Mutations in a nanobody designed against an MpsC domain protein

The target is a Na+-translocating membrane potential-generating system MpsC domain-containing protein from Candidatus Epulonipiscium sp., possibly a single domain of it. The site is formed mainly by helices and loops. All structures and outcomes here are computed predictions, with no experimental measurement of binding.

Target sequence: MKQNKEKLSKIIDEILTYLFSIGATDISVRVQEKEKEFIVHIQSDFALGHEKKIKQMSKFLNVPRQRDMEEYYWNLTGTSHVGKELFVVGIMIDRVEISTEGQQLEIYLYRQK

Starting nanobody: QVQLQESGGGLVQAGGSLRLSCAGSGRTSNILMMAWFRQAPGKEREFVSSILLGVTLKVYRDSVKGRFTIARDNAANAVYLQMNSLKPEDTAVYYCAASLDGERKMYWGQGTQVTVSS

Predicted structure:
């Protein structure tokens, strides 16, 4: 089943929702499909005072990918527990790299096909 | 750094109930999620249920919804799987698993046998 692009869209949607919650006003997203993986590169600003939320994002995105569990989690959207939804993203990705410089945030997400 | 121990398995007639327990030891304060998986002979291990700690988000595979309940014991470092209306197809070794903050590894218990006779 080729739900990979739908799942990728959900991953991006959840991250965008989270970035807006920390005051993002300028977000760029680049998606690359490679032979064996997808790479998502996100650049964003964020408002002062959200350093704890950035640490929380890193925490939830760094959980181990769980291919079996993602089939039961990836449709869990539209609820009011935003931090939980980043955990759902985390179990759907193989690796994440998050860095900050001033009020700028850079994220790389890697998902193997 | 986390060890998980399952208990509560056994032999039961179809329609009966069992309660599995998973106790964690070691660095349990870092656990983000606990889950149950099962593996029947000759089959791949499959997801059964999970609970995301802190916010208490519970997820079940479709075939056990309404029959199985996952819950945590706040007074003990344990997670339970209450299994009601058991069917022969629920026969499997049940494994407890945990995901920890800051680690890209699942921790697994040794498993407990559940056998449902018709």
């Amino acid at each position: 089943m080729k739900q990979n692009k739908e799942k990728l869209s959900k991953i991006i949607d959840e991250i965008l929702t989270y970035l807006f919650s920390i005051g993002a006003t300028d977000i760029s997203v680049r998606v690359q499909e490679k032979e064996k993986e997808f790479i998502v590169h996100i650049q964003s600003d964020f408002a002062l005072g959200h350093e704890k939320k950035i640490k929380q994002m890193s925490k939830f995105l760094n959980v181990p990918r769980q291919r079996d569990m993602e089939e039961y989690y990836w449709n869990l959207t539209g609820t009011s527990h935003v931090g939980k939804e980043l955990f759902v993203v985390g179990i759907m990705i193989d690796r994440v790299e998050i860095s900050t410089e001033g009020q700028q945030l850079e994220i790389y997400l890697y998902r193997q096909k | 750094q986390v060890q998980l121990q399952e208990s509560g398995g056994g032999l039961v007639q179809a329609g009966g109930s069992l309660r599995l327990s998973c106790a964690g030891s070691g660095r349990t304060s870092n656990i983000l999620m606990m889950a149950w998986f099962r593996q029947a002979p000759g089959k791949e291990r499959e997801f059964v249920s999970s609970i995301l700690l802190g916010v208490t988000l519970k997820v079940y595979r479709d075939s056990v919804k309404g029959r199985f309940t996952i819950a945590r014991d706040n007074a003990a470092n344990a997670v339970y799987l209450q299994m009601n209306s058991l069917k022969p197809e629920d026969t499997a070794v049940y494994y407890c698993a945990a995901s920890l903050d800051g680690e890209r590894k699942m921790y697994w218990g040794q498993g407990t046998q559940v056998t449902v006779s018709s």

Residues are numbered sequentially along each chain, without an antibody numbering scheme. Each step mutates the nanobody and is compared with the current lead, initially the starting design. Mutations come in pairs, so their individual effects can only be inferred.

Step 1 combines L52→G in CDR2 with R104→L in CDR3. L52 rests against target K84 and F87, while R104 hydrogen-bonds to the target backbone at L61, V63, I93 and D94. The variant ranks worse and is dropped. No reliable binding pose emerges, plausibly because glycine removes a hydrophobic contact and leucine's side chain cannot donate hydrogen bonds.

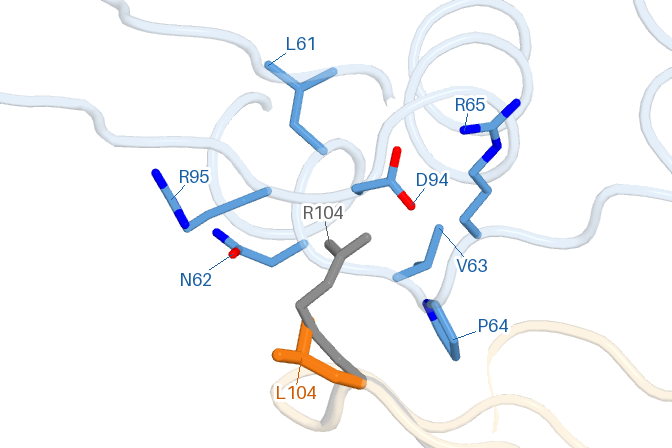
R104→L laid onto the earlier pose near target L61, V63 and D94, with the old side chain gray, the new one orange and target residues blue. In every panel, a dashed line is a polar contact in that particular model; some don't hold up in repeat predictions, and the text doesn't count them.

Step 2 introduces N30→E in CDR1, where there is no persistent target contact, and V55→D in CDR2, where valine touches target K84. The pair is predicted to be tolerated, leaving the lead unchanged. E30 also lacks a lasting contact, and D55 lies against K84 without forming a salt bridge, so neither charge appears to add anything.

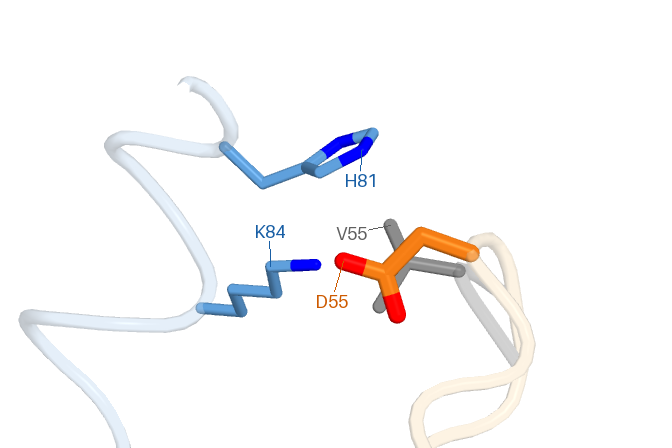
V55→D beside target H81 and K84.

Step 3 tests V55→T, again beside target K84, with D101→E in CDR3, where aspartate forms a salt bridge with target K59. The modelled interface improves greatly, and this becomes the current lead. T55 and E101 retain these neighbors, though the salt bridge disappears, and the backbone of nanobody L53 gains a hydrogen bond to K84. Threonine keeps valine's branched shape while adding a hydroxyl, which may suit this polar spot, but the contacts hardly explain so large a gain.

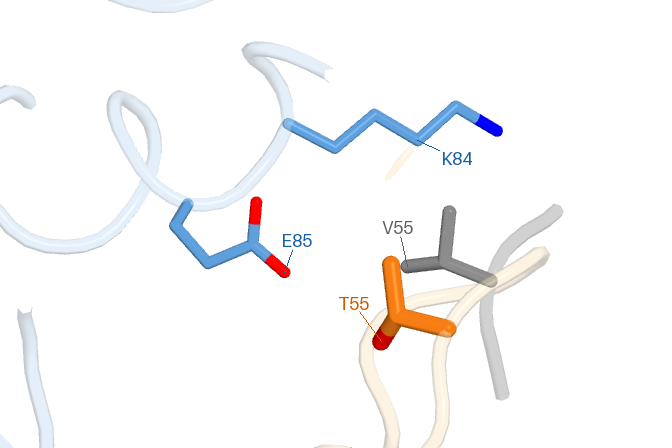
V55→T with target K84 and E85.

Step 4 pairs L32→F in CDR1 with R104→N. In the current lead, L32 contacts target F60, K84 and F87, and R104 hydrogen-bonds to target N62 and the D94 backbone. The result ranks worse. F32 touches target F60, V63 and F87, while N104 meets V63 and P64 without arginine's hydrogen bonds. Nanobody E103 also loses its backbone bond to N62. Asparagine is probably too short to replace arginine.

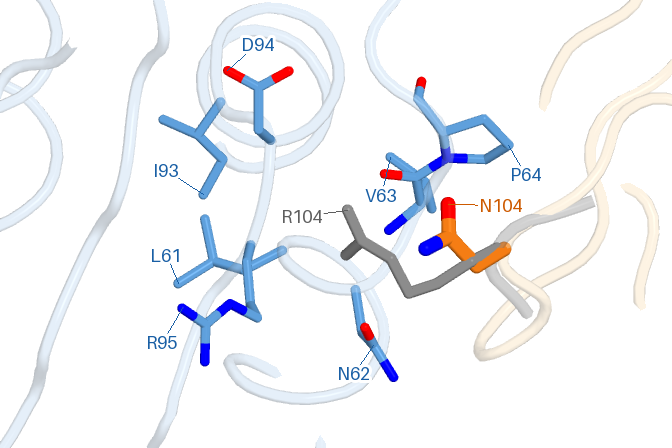
R104→N near target N62, V63, P64 and D94.

In step 5, L53→Y in CDR2 and G102→Y in CDR3 replace residues whose backbones hydrogen-bond to target K84 and K59, respectively. The modelled interface deteriorates. Y53 has no stable contact, and Y102 leans on target S58 and K59. Although nanobody E101 gains a salt bridge with K59, both backbone bonds vanish, as does that between nanobody E103 and target N62. The rings may displace the loops.

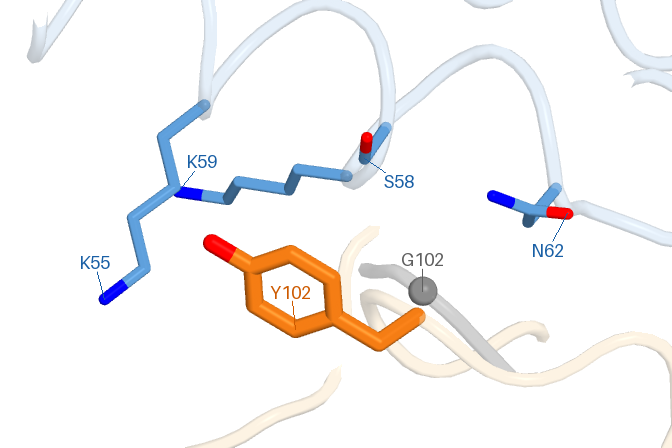
G102→Y near target S58, K59 and N62.

Step 6 makes S50→D in CDR2 and L100→F in CDR3. S50 hydrogen-bonds to target Y73, whereas L100 only grazes target N62 and V63. This pair is predicted to be damaging. D50 preserves the hydrogen bond, and F100 remains marginal. The contacts offer little explanation, although partly burying a carboxylate could be costly.

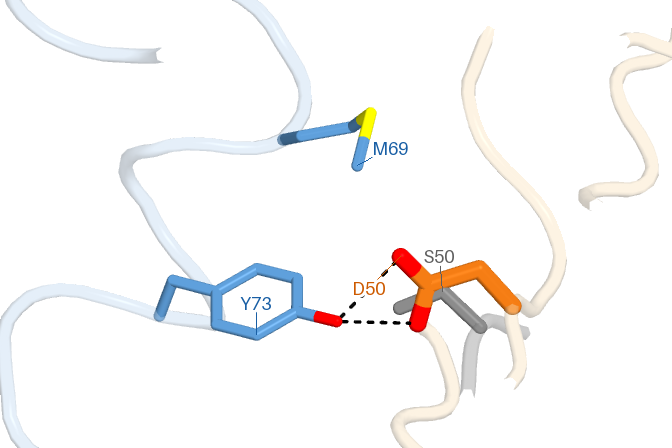
S50→D with target M69 and Y73.

Step 7 applies S50→V and G102→M, at residues that hydrogen-bond to target Y73 and the K59 backbone, respectively. The variant ranks far worse. Both bonds disappear: V50 instead meets target M69 and F87, and M102 merely brushes S58 and N62. Nanobody L32, M33 and L52 also lose contacts, suggesting that the added nonpolar bulk shifts the binder.

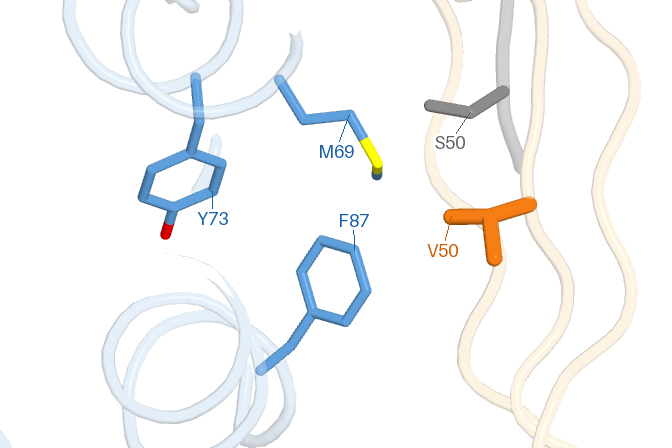
S50→V among target M69, Y73 and F87.

Step 8 brings L32→W, where leucine contacts target F60, K84 and F87, and T55→N, where threonine touches K84. The modelled interface deteriorates. W32 reaches target V63, F87 and I91, but N55 disengages, and nanobody M33 and L52 both lose F87. The large indole may push its neighbors away from that ring.

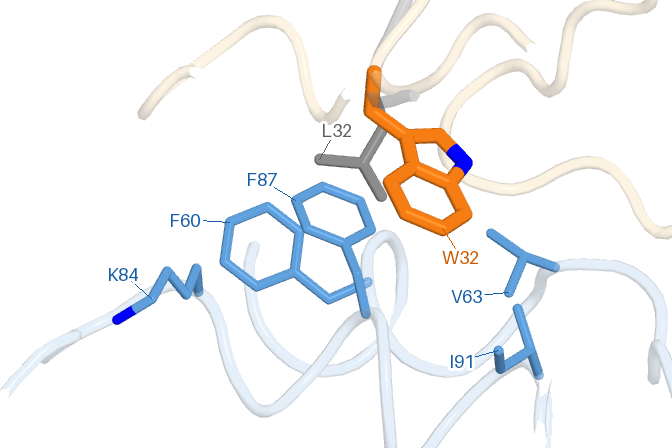
L32→W near target F60, V63, F87 and I91.

Step 9 combines S50→R, at the hydrogen bond to target Y73, with S99→D in CDR3, where serine lightly touches target V63, P64 and F87. The pair is predicted to be severely damaging. The model cannot place the nanobody with confidence. Both charges would face largely nonpolar surroundings, and arginine probably lacks room.

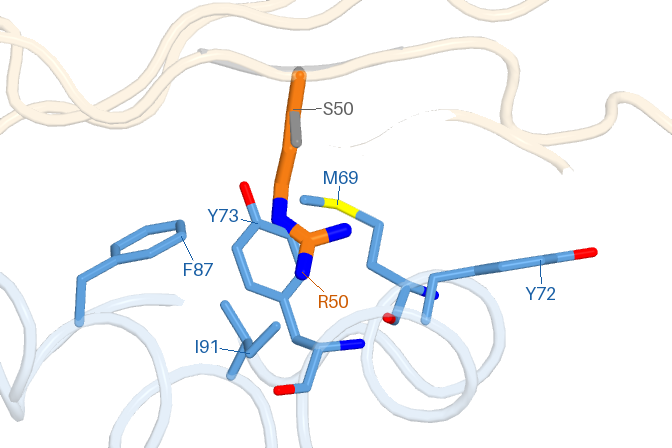
S50→R laid onto the earlier pose near target M69, Y73 and F87.

Step 10 tests L57→V in CDR2, where leucine lies against target Y73 and L76, and L100→Y, at the edge of target N62 and V63. The design ranks worse. V57 only skims Y73, and Y100 does little more than graze V63. Shortening residue 57 likely sacrifices hydrophobic contact that the new ring does not replace.

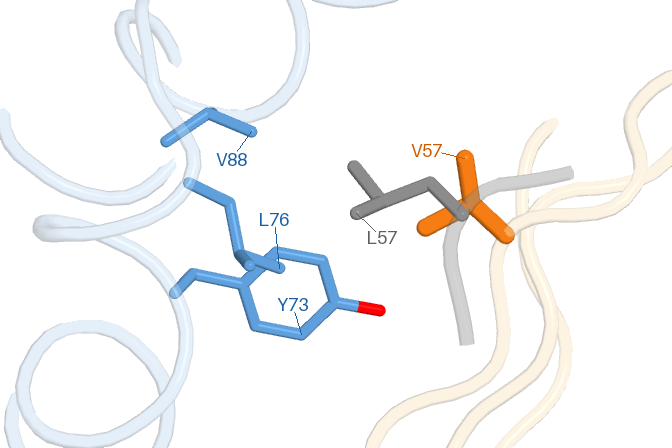
L57→V with target Y73, L76 and V88.

Step 11 introduces G54→R in CDR2 and K105→R in CDR3, at residues making only faint contact with target K84 and P64, respectively. The ranking is essentially unchanged, and the lead stays. R54 contacts target F60 and forms a salt bridge with E85, while R105 remains peripheral. Nanobody residues 52, 53 and 55 all release target K84, which may cancel the gains.

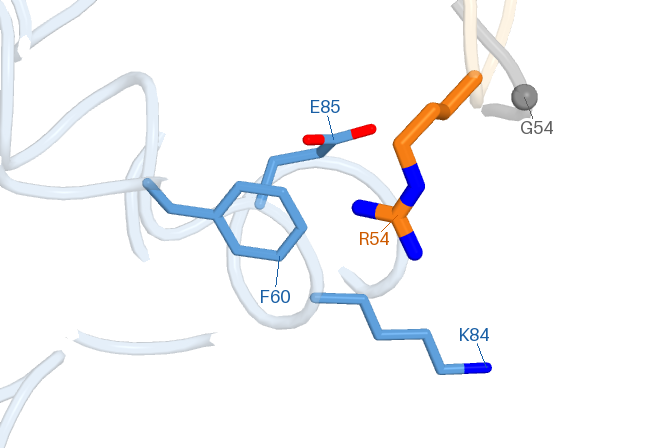
G54→R with target F60, K84 and E85.

Step 12 pairs S50→L with L52→F, replacing the serine bonded to target Y73 and the leucine against target K84 and F87. The variant ranks far worse. Its placement on the target is uncertain, so new contacts cannot be assigned. Enlarging two nearby side chains may overfill this part of the interface.

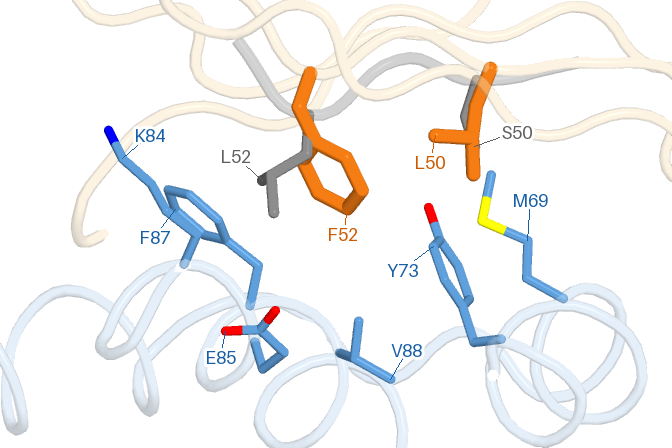
L52→F and S50→L near target M69, Y73, K84 and F87.

In step 13, G54→A accompanies V59→F in CDR2. G54 lies at the fringe of target K84, and V59 sits against target Y72 and Y73. The modelled interface deteriorates sharply. A54 has no lasting contact, F59 exchanges Y72 for target M69, and nanobody L53 loses its bond to K84. Phenylalanine may fit the tyrosine pair poorly, though alanine could also disturb the loop.

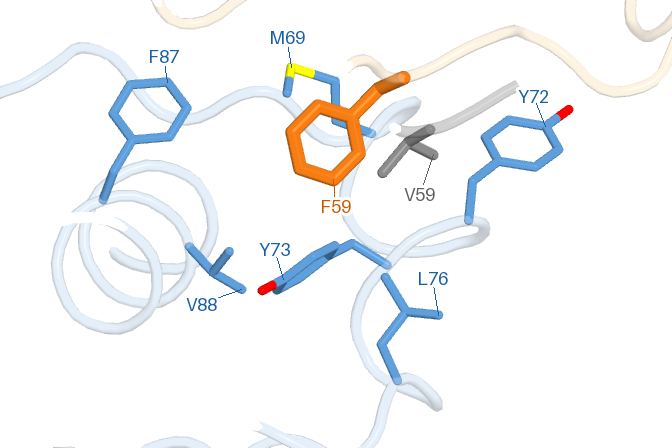
V59→F near target M69, Y72 and Y73.

Step 14 makes M33→N in CDR1, where methionine contacts target M69 and F87, and G102→N, at the backbone bond to target K59. The pair is predicted to be advantageous and becomes the current lead. N33 keeps F87 and hydrogen-bonds to target Y73. N102 preserves the backbone bond, rests against K59 and adds a hydrogen bond to target N62. Each compact amide thus finds a polar partner, and either may account for the gain.

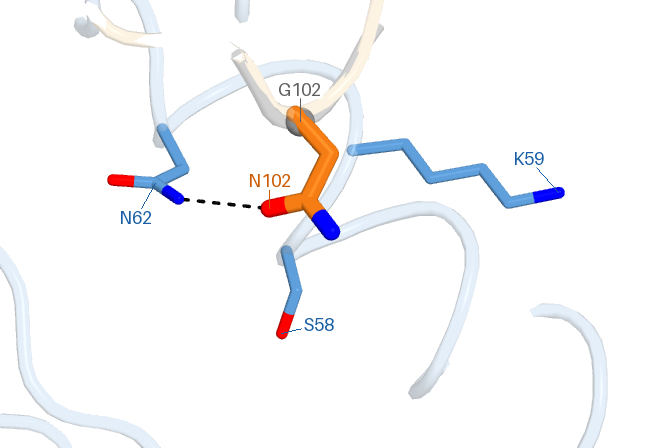
G102→N with target S58, K59 and N62.

Step 15 combines S50→G, at the serine bonded to target Y73, with G54→R, at the glycine grazing target K84. This variant ranks better and takes over as the current lead. G50 gives up the hydrogen bond, but nanobody N33, F47 and L52 all gain contact with Y73. R54 meets target F60 as CDR2 again releases K84. Removing the serine side chain may let the tyrosine settle closer. Step 11's neutral result with R54 hints that glycine matters, although the background differs.

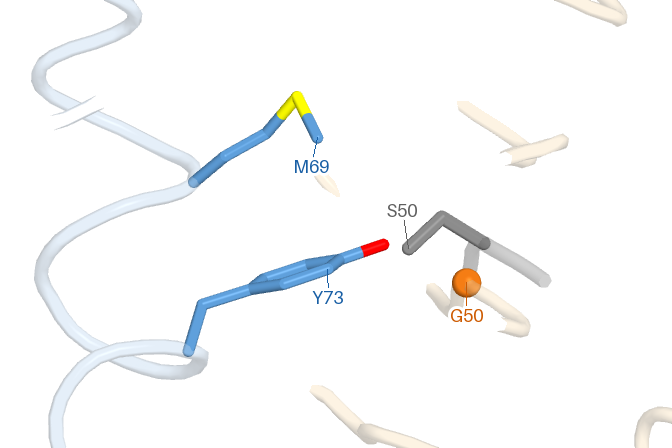
S50→G with target M69 and Y73.

Step 16 tests A35→F in CDR1 and L52→V. A35 just reaches target Y73, while L52 now spans target Y73, E85 and F87. These mutations are predicted to be strongly damaging. F35 touches target M69, V52 retains only F87, and nanobody N33 loses both its hydrogen bond and its packing with Y73. The ring may crowd the tyrosine's space, while valine appears too short to reach it.

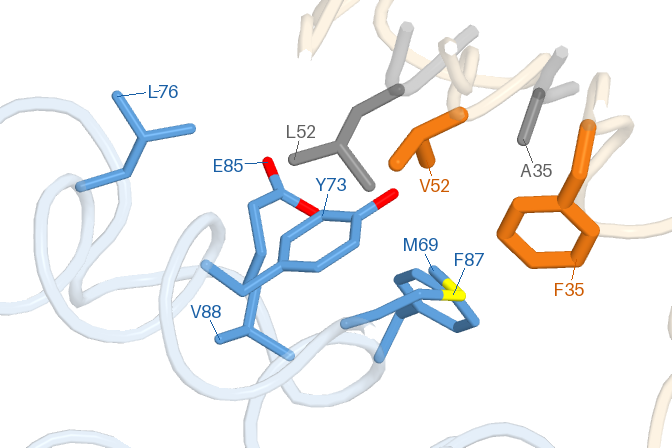
L52→V and A35→F near target M69, Y73, E85 and F87.

Step 17 introduces M34→V in CDR1, where methionine has slight contact with target Y73, and V59→W, where valine touches target Y72, Y73 and L76. The design ranks worse. V34 has no stable contact. W59 keeps valine's partners, but nanobody F47 loses its backbone bond to target D68, and nanobody L52 loses Y73. The bulkier side chain may tilt the binder.

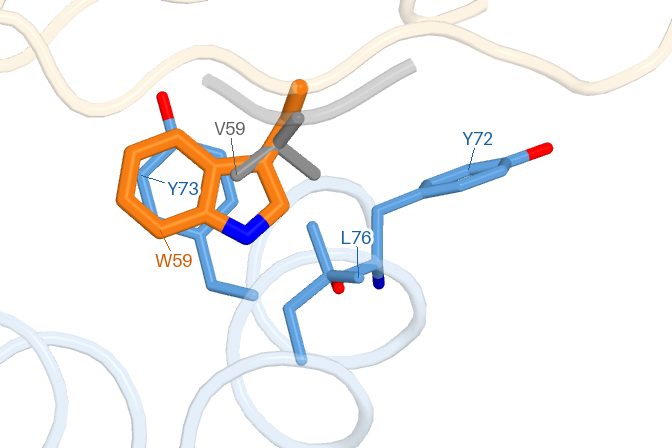
V59→W with target Y72, Y73 and L76.

Step 18 pairs the reversion N33→M with K105→W. N33 hydrogen-bonds to target Y73 and contacts F87, while K105 only brushes target P64. The modelled interface deteriorates. M33 returns to target M69 and F87 without the hydrogen bond, nanobody F47 loses Y73, and W105 stays peripheral. This supports a contribution from N33, without isolating it.

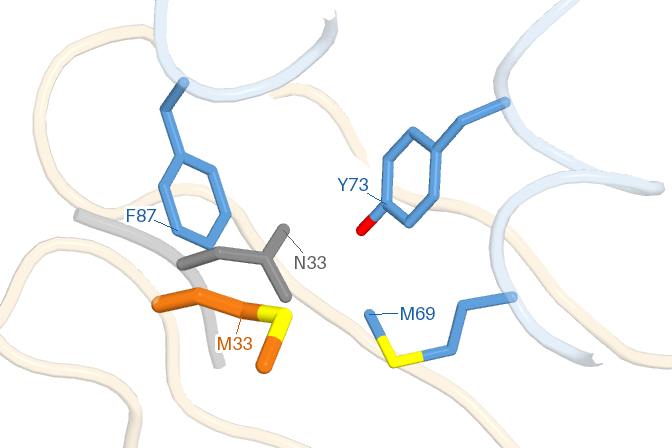
N33→M with target M69, Y73 and F87.

The best design is the lead from step 15, carrying M33→N, S50→G, G54→R, V55→T, D101→E and G102→N. It ranks far better than the start, and its interface is predicted with confidence.

Final nanobody: QVQLQESGGGLVQAGGSLRLSCAGSGRTSNILNMAWFRQAPGKEREFVSGILLRTTLKVYRDSVKGRFTIARDNAANAVYLQMNSLKPEDTAVYYCAASLENERKMYWGQGTQVTVSS

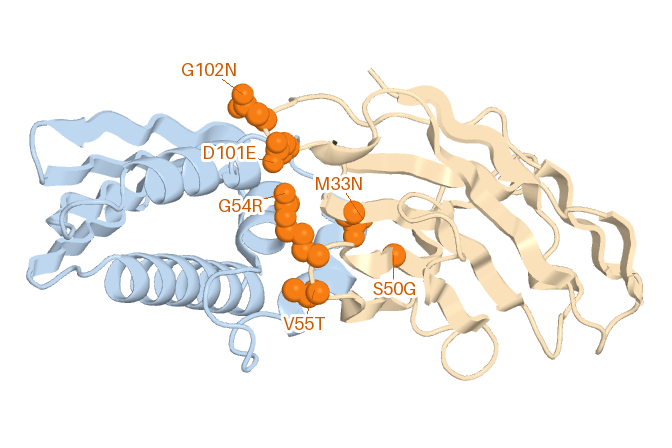
The final complex, with the target pale blue, the nanobody pale orange and side chains that differ from the start as orange spheres.

The predictions favor a close, largely hydrophobic fit around target M69, Y72, Y73 and F87. Nanobody framework residues F37 and F47 cover M69, V59 lies against the tyrosines, L52 spans Y73 and F87, and L32 meets F60 and F87. Target Y73 appears best served by a small hydrogen-bonding amide at nanobody position 33 and free space at position 50. Nearby, nanobody T55 offers a hydroxyl to target E85, and R54 rests on target F60.

Along target K59 to V63, the predictions favor polar CDR3 residues: E101 beside K59, N102 and E103 making backbone hydrogen bonds, and the long R104 reaching the target backbone at V63 and D94. They disfavor designs with bulk or charge at nanobody position 50, aromatic rings at 32, 35, 59 or 100, large nonpolar groups at 102, a shorter residue at 57, or replacements for L52 and R104. Because every mutation came with a partner, these preferences remain inferences.